What improves a minibinder against a Brevibacterium DUF559 protein

The target is a DUF559 domain-containing protein from Brevibacterium, and the sequence shown may be one domain of it. Its site is largely helical and mixes hydrophobic and polar side chains. The binder has 85 residues. All structures and binding outcomes here are computed predictions, not laboratory measurements.

Target sequence: MAESICAVRFDEYALPGFEPQVEFFDEKGQFIARTDFANKKAKVIVEFDGEGKYHLMGNNPRAEMEKERRREYKLRNLGYAVFRIRWQDLFTADVFLRIRESMNSRLADFR

Starting binder: SLRALIEEIKQQIKDYEKEVKRIGKDKRALRRLLKRLVRRGVRIYSKIQNSPESGAEAERLRKKAKGMLMSFIGDAFEEIENRLQ

Folding the sequences together gives this model.
């Protein structure tokens, strides 16, 4: 649902190359994460961060938030920019313009 | 005004209910409806956000309008995706 809305928004901003449900592994082949969207060429990850997500993860929201921070750190260590989209962000321009700027900068650096 | 935007959202809900019923399971028409809902949702959300009204009543209406819009779009997408399966 939210992912489908996000995909429509990518199309509106001409942001090609995002694939859904991309899995990432560390140097030893250990699973890091499956992300909602990733653009492997531009090294940009987009994650949907819905409020209900934390309620479903368990009894200790702070511990779950710490797991998310460590997961994000590992993804950034792979060279990825990580964008977290809240539900309301899907209806604004700001986050998609920032994603486009990041992609353009990274593609310009990478021939 | 924010009250007028709330009425616009109610009209969008009514229009959606008629259109999705008419479309049924026509997958191409359903995908076009998804795109149209997003575009209209973005437009209305922007109008709510940028409304010049201020004060406690305005902020209450702004929160109500955003909530109504986002809930509507979420429910509509869930319904359409179920039909696309």
């Amino acid at each position: 649902m939210a992912e489908s809305i996000c995909a429509v928004r990518f199309d509106e901003y001409a942001l090609p190359g995002f694939e859904p449900q991309v899995e990432f592994f560390d140097e030893k082949g250990q699973f890091i994460a499956r992300t909602d969207f990733a653009n492997k060429k531009a090294k940009v990850i987009v994650e949907f961060d819905g409020e209900g997500k934390y309620h479903l993860m368990g009894n200790n929201p702070r511990a779950e938030m710490e797991k998310e921070r460590r997961r994000e750190y590992k993804l950034r260590n792979l060279g990825y920019a990580v964008f977290r989209i809240r539900w309301q962000d899907l209806f604004t321009a700001d986050v998609f313009l920032r994603i486009r700027e990041s992609m353009n900068s990274r593609l310009a650096d990478f021939r | 005004s924010l009250r007028a935007l709330i009425e616009e959202i109610k009209q969008q809900i009514k229009d959606y209910e008629k259109e999705v019923k008419r479309i049924g399971k026509d997958k191409r028409a359903l995908r076009r409806l998804l795109k149209r809902l997003v575009r209209r949702g973005v437009r209305i959300y922007s109008k709510i956000q940028n409304s010049p009204e201020s004060g406690a009543e305005a902020e209450r209406l702004r929160k109500k309008a955003k909530g109504m819009l986002m809930s509507f779009i979420g429910d509509a997408f869930e319904e359409i995706e179920n039909r696309l399966q």

The starting binder's helices 2 and 3 face target Ser4, Ile5, Val8, Arg9, Trp87, Gln88, Phe91 and Thr92. Each trial mutates the parent sequence, meaning the best design so far. Mutated positions always belong to the binder.

Trial 1. Problem: Tyr45 in helix 2 rests against target Phe91 and Thr92. In helix 3, Ile73 meets target Phe91, and Gly74 grazes target Met1 and Trp87. Would the p.Tyr45Trp, p.Ile73Leu, p.Gly74Ile variant bind better or worse than the parent sequence? Solution: Worse, by prediction, and no reliable complex emerges. Added bulk and altered branching may spoil the fit around target Phe91.

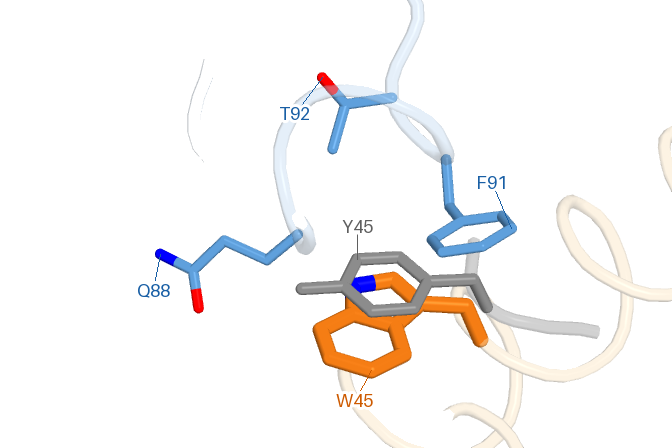
The p.Tyr45Trp mutation beside target Gln88, Phe91 and Thr92, with the old side chain gray, the new one orange and target residues blue. Throughout, dashed lines are the polar contacts of just the one model drawn; the text counts only contacts that most of the models share.

Trial 2. Problem: In helix 3, Leu69 has no stable target contact and Glu78 brushes target Met1. Does the p.Leu69Ser, p.Glu78Gln variant outperform the parent sequence? Solution: No, it is predicted to underperform, with an uncertain binding position. The contacts do not explain this, though serine may support the helical fold less well than leucine.

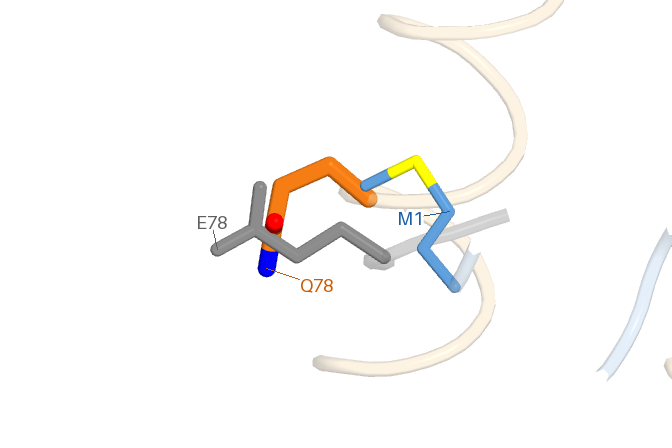
The p.Glu78Gln mutation near target Met1.

Trial 3. Problem: Lys14 in helix 1 and Arg32 and Leu34 in helix 2 make no lasting target contact. Do p.Lys14Ala, p.Arg32Ala and p.Leu34Lys bring about stronger binding? Solution: Yes, far stronger binding is predicted, and all three are carried forward. Lys34 just reaches target Ser4, the alanines stay clear, and binder Glu78 now leans on target Met1. These modest changes hardly explain the gain, and no single mutation can be credited.

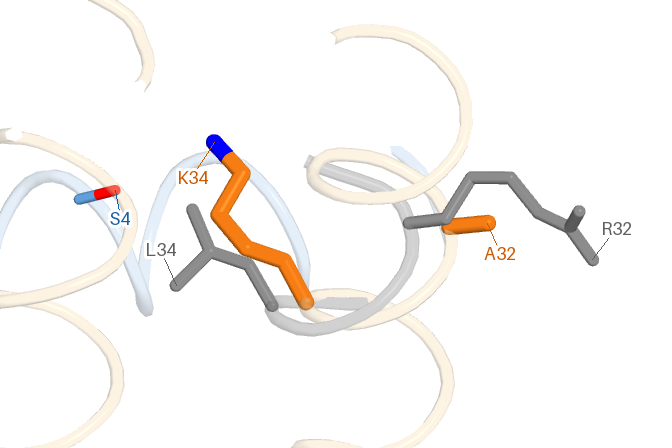
The p.Leu34Lys and p.Arg32Ala mutations, with target Ser4.

Trial 4. Problem: In helix 3, Phe77 covers target Met1, Ser4, Ile5 and Val8. Glu78 and Glu81 also meet target Met1, and Glu81 hydrogen-bonds to target Ser4. After p.Phe77Met, p.Glu78Arg and p.Glu81Gln, does the binder bind more or less avidly? Solution: Less avidly, the prediction suggests. Gln81 keeps the hydrogen bond and binder Val38 gains target Ile5, but Met77 holds only target Ser4 and Ile5, and Arg78 scarcely reaches target Met1. Losing the ring's broad coverage plausibly contributes.

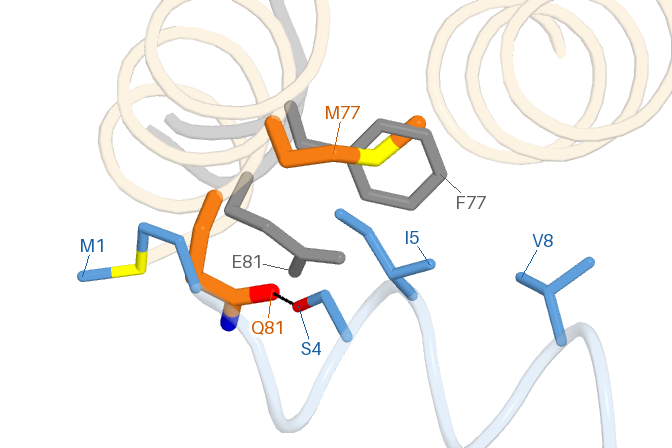
The p.Phe77Met and p.Glu81Gln mutations beside target Met1, Ser4, Ile5 and Val8.

Trial 5. Problem: Val42 in helix 2 and Ile73 both contact target Phe91, while Phe77 spans the target's first helix. With p.Val42Trp, p.Ile73Ala and p.Phe77Tyr, is binding tightened or loosened? Solution: Greatly loosened in the prediction, with no dependable pose. Tryptophan may crowd target Phe91, alanine may leave a gap, and tyrosine brings a hydroxyl to a mostly nonpolar patch.

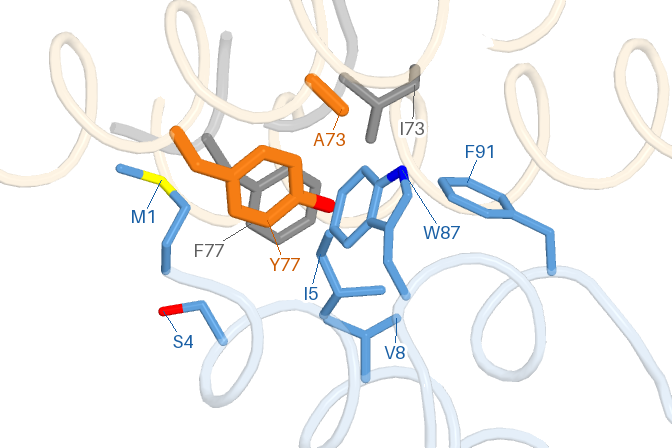
The p.Phe77Tyr and p.Ile73Ala mutations near target Ile5, Val8, Trp87 and Phe91.

Trial 6. Problem: Tyr45 contacts target Gln88, Phe91 and Thr92; Met70 in helix 3 contacts target Trp87, Gln88 and Phe91; and Phe77 covers target Ile5 and Val8. True or false: with p.Tyr45Lys, p.Met70Gln and p.Phe77Tyr, the binder no longer binds as well as the parent sequence. Solution: True, predicted binding is far weaker and the placement is unreliable. All three add polarity where hydrophobic packing probably matters.

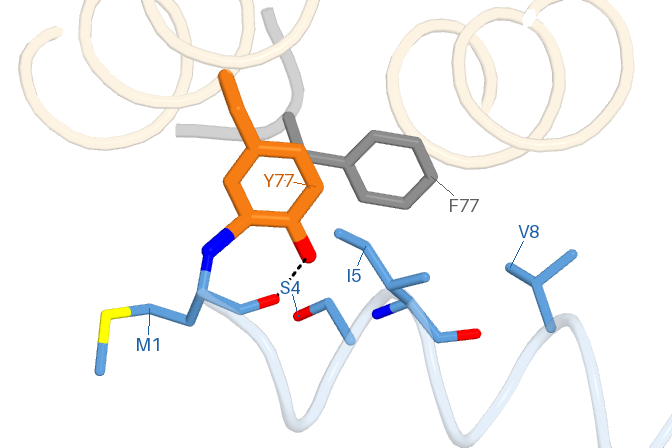
The p.Phe77Tyr mutation beside target Met1, Ser4, Ile5 and Val8.

Trial 7. Problem: Along helix 2, Val38 sits against target Val8 and Arg9, Arg39 skims target Glu12, and Val42 meets target Phe91. Would the p.Val38Glu, p.Arg39Asn, p.Val42Lys variant bind the target better or worse than the parent sequence? Solution: Far worse, as computed, leaving no credible complex. Burying long, charged side chains in place of two valines is probably costly, even with target Arg9 near the glutamate.

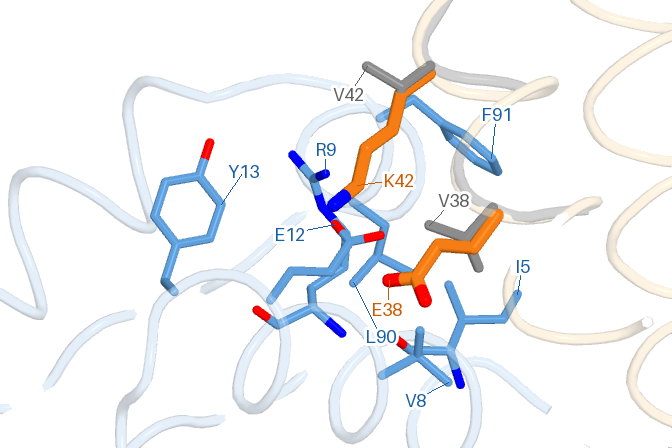
The p.Val38Glu and p.Val42Lys mutations overlaid on the parent's pose, near target Val8, Arg9 and Phe91.

Trial 8. Problem: Arg39 grazes target Glu12, Gly74 grazes target Met1, Ile5 and Trp87, and Glu81 contacts target Met1 and hydrogen-bonds to target Ser4. Does the p.Arg39Met, p.Gly74Ser, p.Glu81Asn variant outperform the parent sequence? Solution: No, it is expected to bind far less well. Met39 loses touch with the target, Ser74 presses on target Trp87, and Asn81 loses the hydrogen bond. That loss, or crowding at position 74, could be responsible.

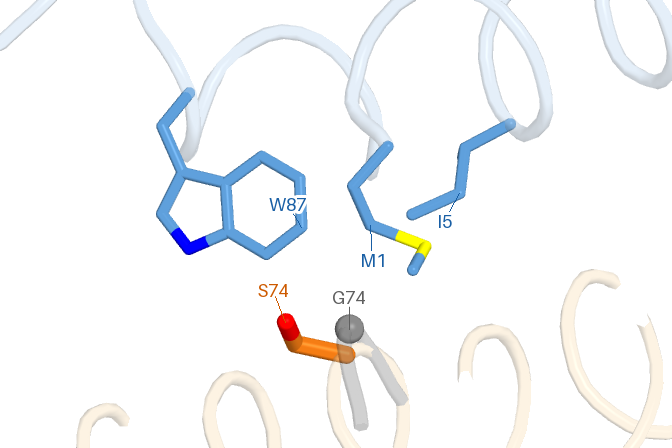
The p.Gly74Ser mutation among target Met1, Ile5 and Trp87.

Trial 9. Problem: Val38 lies against target Val8 and Arg9, and Ile73 against target Phe91. Do p.Val38Glu and p.Ile73Phe bring about stronger binding? Solution: No, predicted binding weakens sharply and the pose is doubtful. Glutamate again puts charge beside a hydrophobic residue, and the new ring may be too bulky.

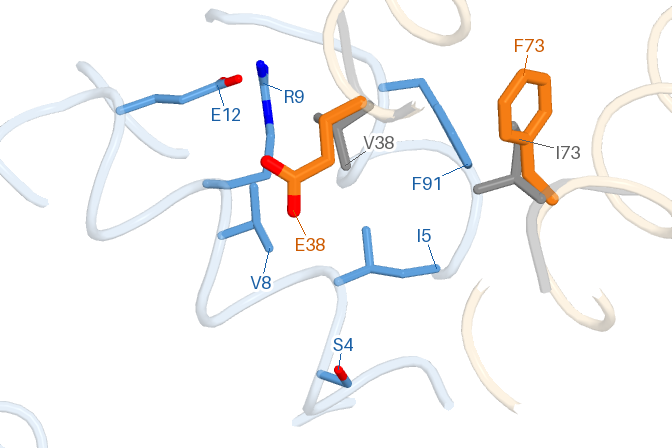
The p.Val38Glu and p.Ile73Phe mutations overlaid on the parent's pose, near target Ile5, Val8, Arg9 and Phe91.

Trial 10. Problem: Lys35 in helix 2 lightly touches target Val8, Asp11 and Glu12, and Arg39 skims target Glu12. After p.Lys35Met and p.Arg39Ser, does the binder bind more or less avidly? Solution: Less avidly, according to the prediction. Met35 settles on target Val8 and Ser39 still brushes target Glu12. The added packing may not repay the loss of two positive charges near acidic residues.

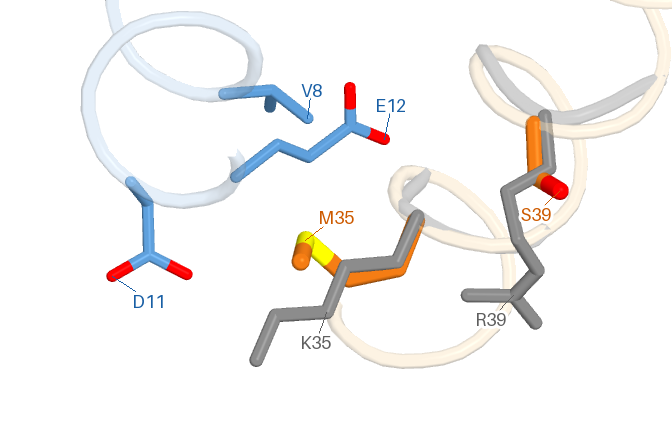
The p.Lys35Met and p.Arg39Ser mutations near target Val8, Asp11 and Glu12.

Trial 11. Problem: Val42 contacts target Phe91, while Lys66 in helix 3 has no regular target partner. With p.Val42Thr and p.Lys66Ala, is binding tightened or loosened? Solution: Tightened, as modelled, and both are carried forward. Thr42 contacts target Arg9 as well as Phe91, Ala66 stays clear, and binder Tyr45 lets go of target Gln88. Threonine keeps valine's compact shape, and its hydroxyl may suit this partly polar spot, although its effect is not isolated.

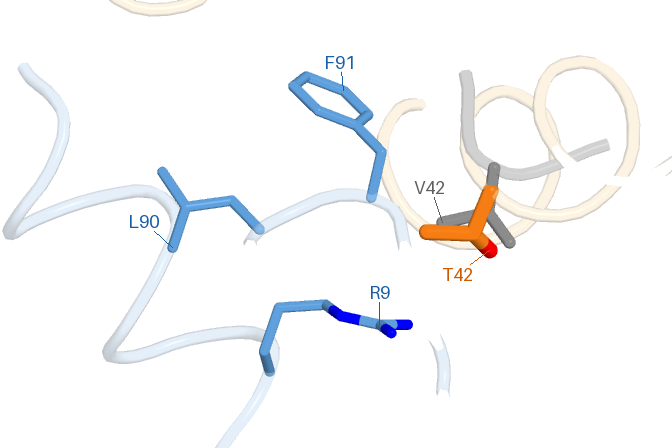
The p.Val42Thr mutation beside target Arg9, Leu90 and Phe91.

Trial 12. Problem: Loop residues Lys25 and Ser51, and Lys63 in helix 3, lack stable target contacts. True or false: with p.Lys25Tyr, p.Ser51Asp and p.Lys63Ala, the binder no longer binds as well as the parent sequence. Solution: False; predicted binding is about the same. The replacements also stay off the interface, which likely explains why. The parent sequence stands.

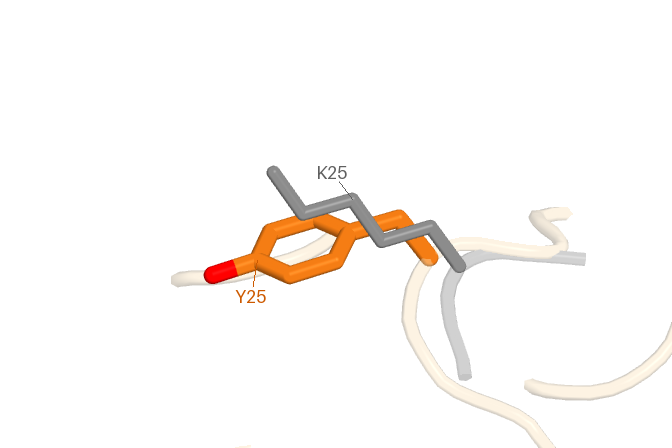
The p.Lys25Tyr mutation, with no target residue close enough to draw.

Trial 13. Problem: Phe77 covers target Met1, Ser4, Ile5 and Val8, and Glu81 hydrogen-bonds to target Ser4. Would the p.Phe77Leu, p.Glu81Leu variant bind the target better or worse than the parent sequence? Solution: Far worse, by prediction, with no trustworthy placement. Leucine offers less surface than the ring at 77 and cannot make the side-chain hydrogen bond at 81, so hydrophobicity alone seems insufficient.

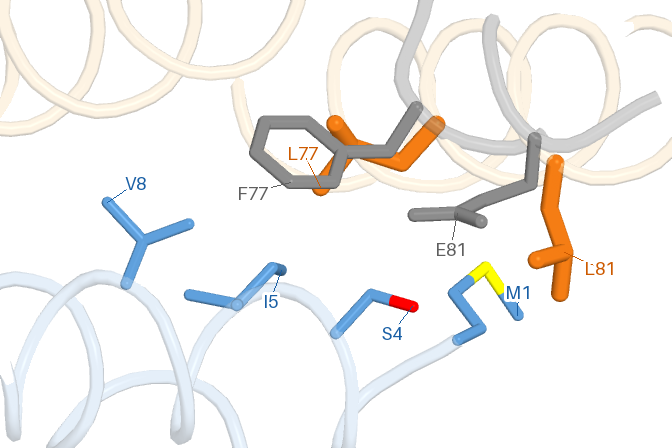
The p.Phe77Leu and p.Glu81Leu mutations beside target Met1, Ser4, Ile5 and Val8.

Trial 14. Problem: Val38 meets target Val8 and Arg9, Phe77 spans the target's first helix, and Glu78 leans on target Met1. Does the p.Val38Tyr, p.Phe77Met, p.Glu78Leu variant outperform the parent sequence? Solution: No, it is predicted to fall far short, and its pose is uncertain. Tyrosine may overfill valine's space, while methionine probably covers less, as in trial 4.

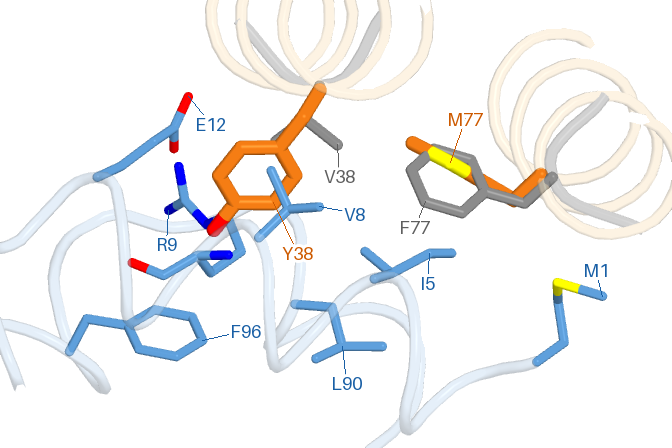
The p.Val38Tyr and p.Phe77Met mutations overlaid on the parent's pose, near target Met1, Ile5, Val8 and Arg9.

Trial 15. Problem: Binder Ala4 and Ile9 in helix 1 make no sustained target contact, while Glu81 hydrogen-bonds to target Ser4. Do p.Ala4Gly, p.Ile9Val and p.Glu81Asp bring about stronger binding? Solution: Yes, stronger binding is predicted, and all three are carried forward. Gly4 and Val9 stay clear and Asp81 keeps the hydrogen bond. Binder Lys34 gains target Val8, and binder Ile73 gains target Ile5. The shorter acid may let the helices sit closer, though the other mutations could contribute.

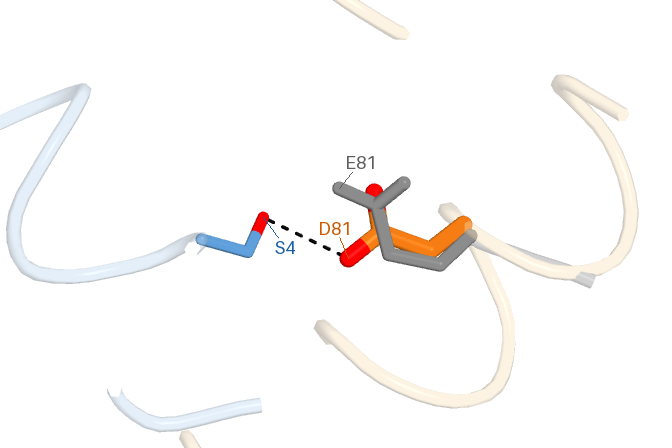
The p.Glu81Asp mutation beside target Ser4.

Trial 16. Problem: Arg39 skims target Glu12, Tyr45 rests on target Phe91 and Thr92, and Met70 lies against target Trp87, Gln88 and Phe91. After p.Arg39Tyr, p.Tyr45Ser and p.Met70Trp, does the binder bind more or less avidly? Solution: Much less avidly, as computed, and no convincing complex forms. Serine probably gives up the ring's packing, while rigid tryptophan may not fit where flexible methionine does.

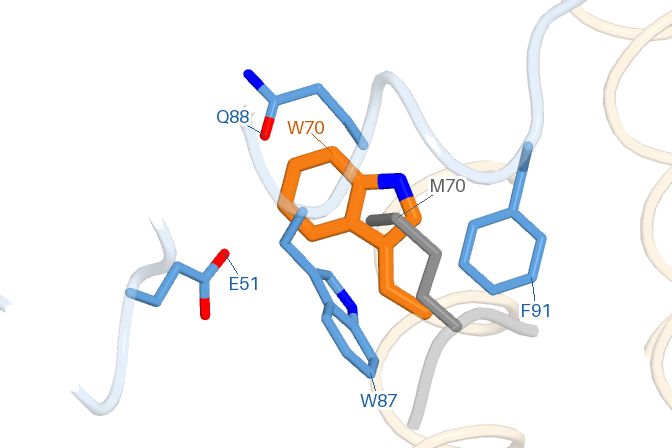
The p.Met70Trp mutation near target Glu51, Trp87, Gln88 and Phe91.

Trial 17. Problem: Val20, Ser46 and Lys64, in helices 1, 2 and 3 respectively, have no lasting target contacts. With p.Val20Lys, p.Ser46Ala and p.Lys64Gln, is binding tightened or loosened? Solution: Neither, in the prediction. None of the new side chains engages the target, so the interface is presumably undisturbed. The parent sequence stands.

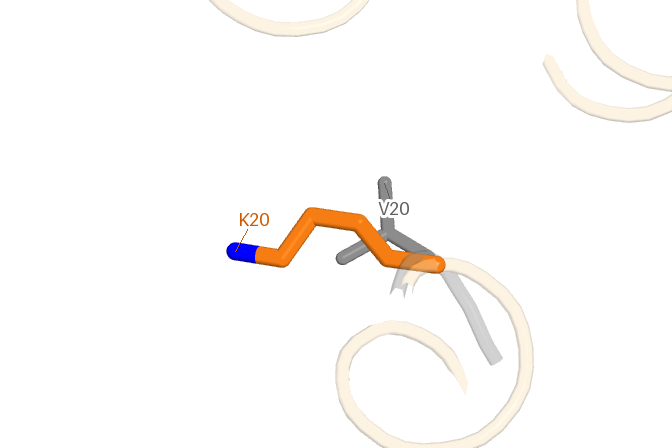
The p.Val20Lys mutation, with no target residue near enough to show.

Trial 18. Problem: Arg39 grazes target Glu12, and Asp75 in helix 3 grazes target Met1. True or false: with p.Arg39Gln and p.Asp75Glu, the binder no longer binds as well as the parent sequence. Solution: False; it is expected to bind about as well, and the parent sequence stands. Both glancing contacts persist. The charge at 39 thus seems dispensable, pointing toward Lys35, or the combined loss of charge, in trial 10.

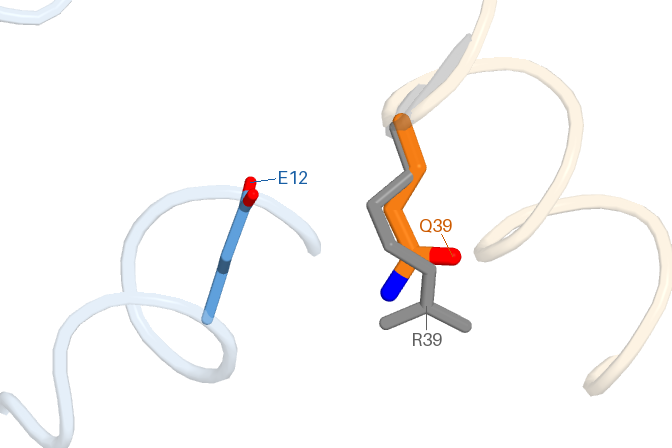
The p.Arg39Gln mutation near target Glu12.

The best design comes from trial 15 and includes the mutations of trials 3 and 11. It is predicted to bind far better than the start, with a confidently modelled interface.

Final binder: SLRGLIEEVKQQIADYEKEVKRIGKDKRALRALKKRLVRRGTRIYSKIQNSPESGAEAERLRKKAAGMLMSFIGDAFEEIDNRLQ

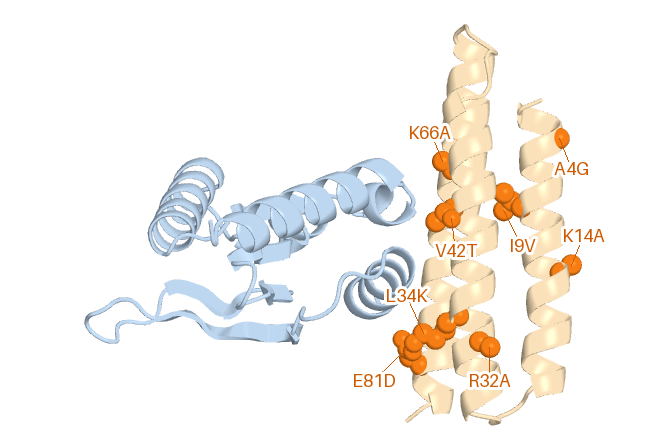
The final complex, with the target pale blue, the binder pale orange and side chains that differ from the start as orange spheres.

The predictions favor a closely fitted, mostly hydrophobic face on binder helices 2 and 3. Around target Phe91, they favor compact Thr42, aromatic Tyr45, flexible Met70 and branched Ile73. Against the target's first helix, they favor small Val38 on target Val8 and Arg9, and the Phe77 ring across target Ser4, Ile5 and Val8. At the edge, binder Lys34 and Asp81 both hydrogen-bond to target Ser4 in the final model. Keeping binder Lys35 and Gly74 also looks prudent.

The predictions disfavor charge or bulk at binder positions 38 and 42, replacing residues 45, 70, 73 or 77, and losing the hydrogen bond from 81. Because every trial combines mutations, these preferences are inferences from groups of changes.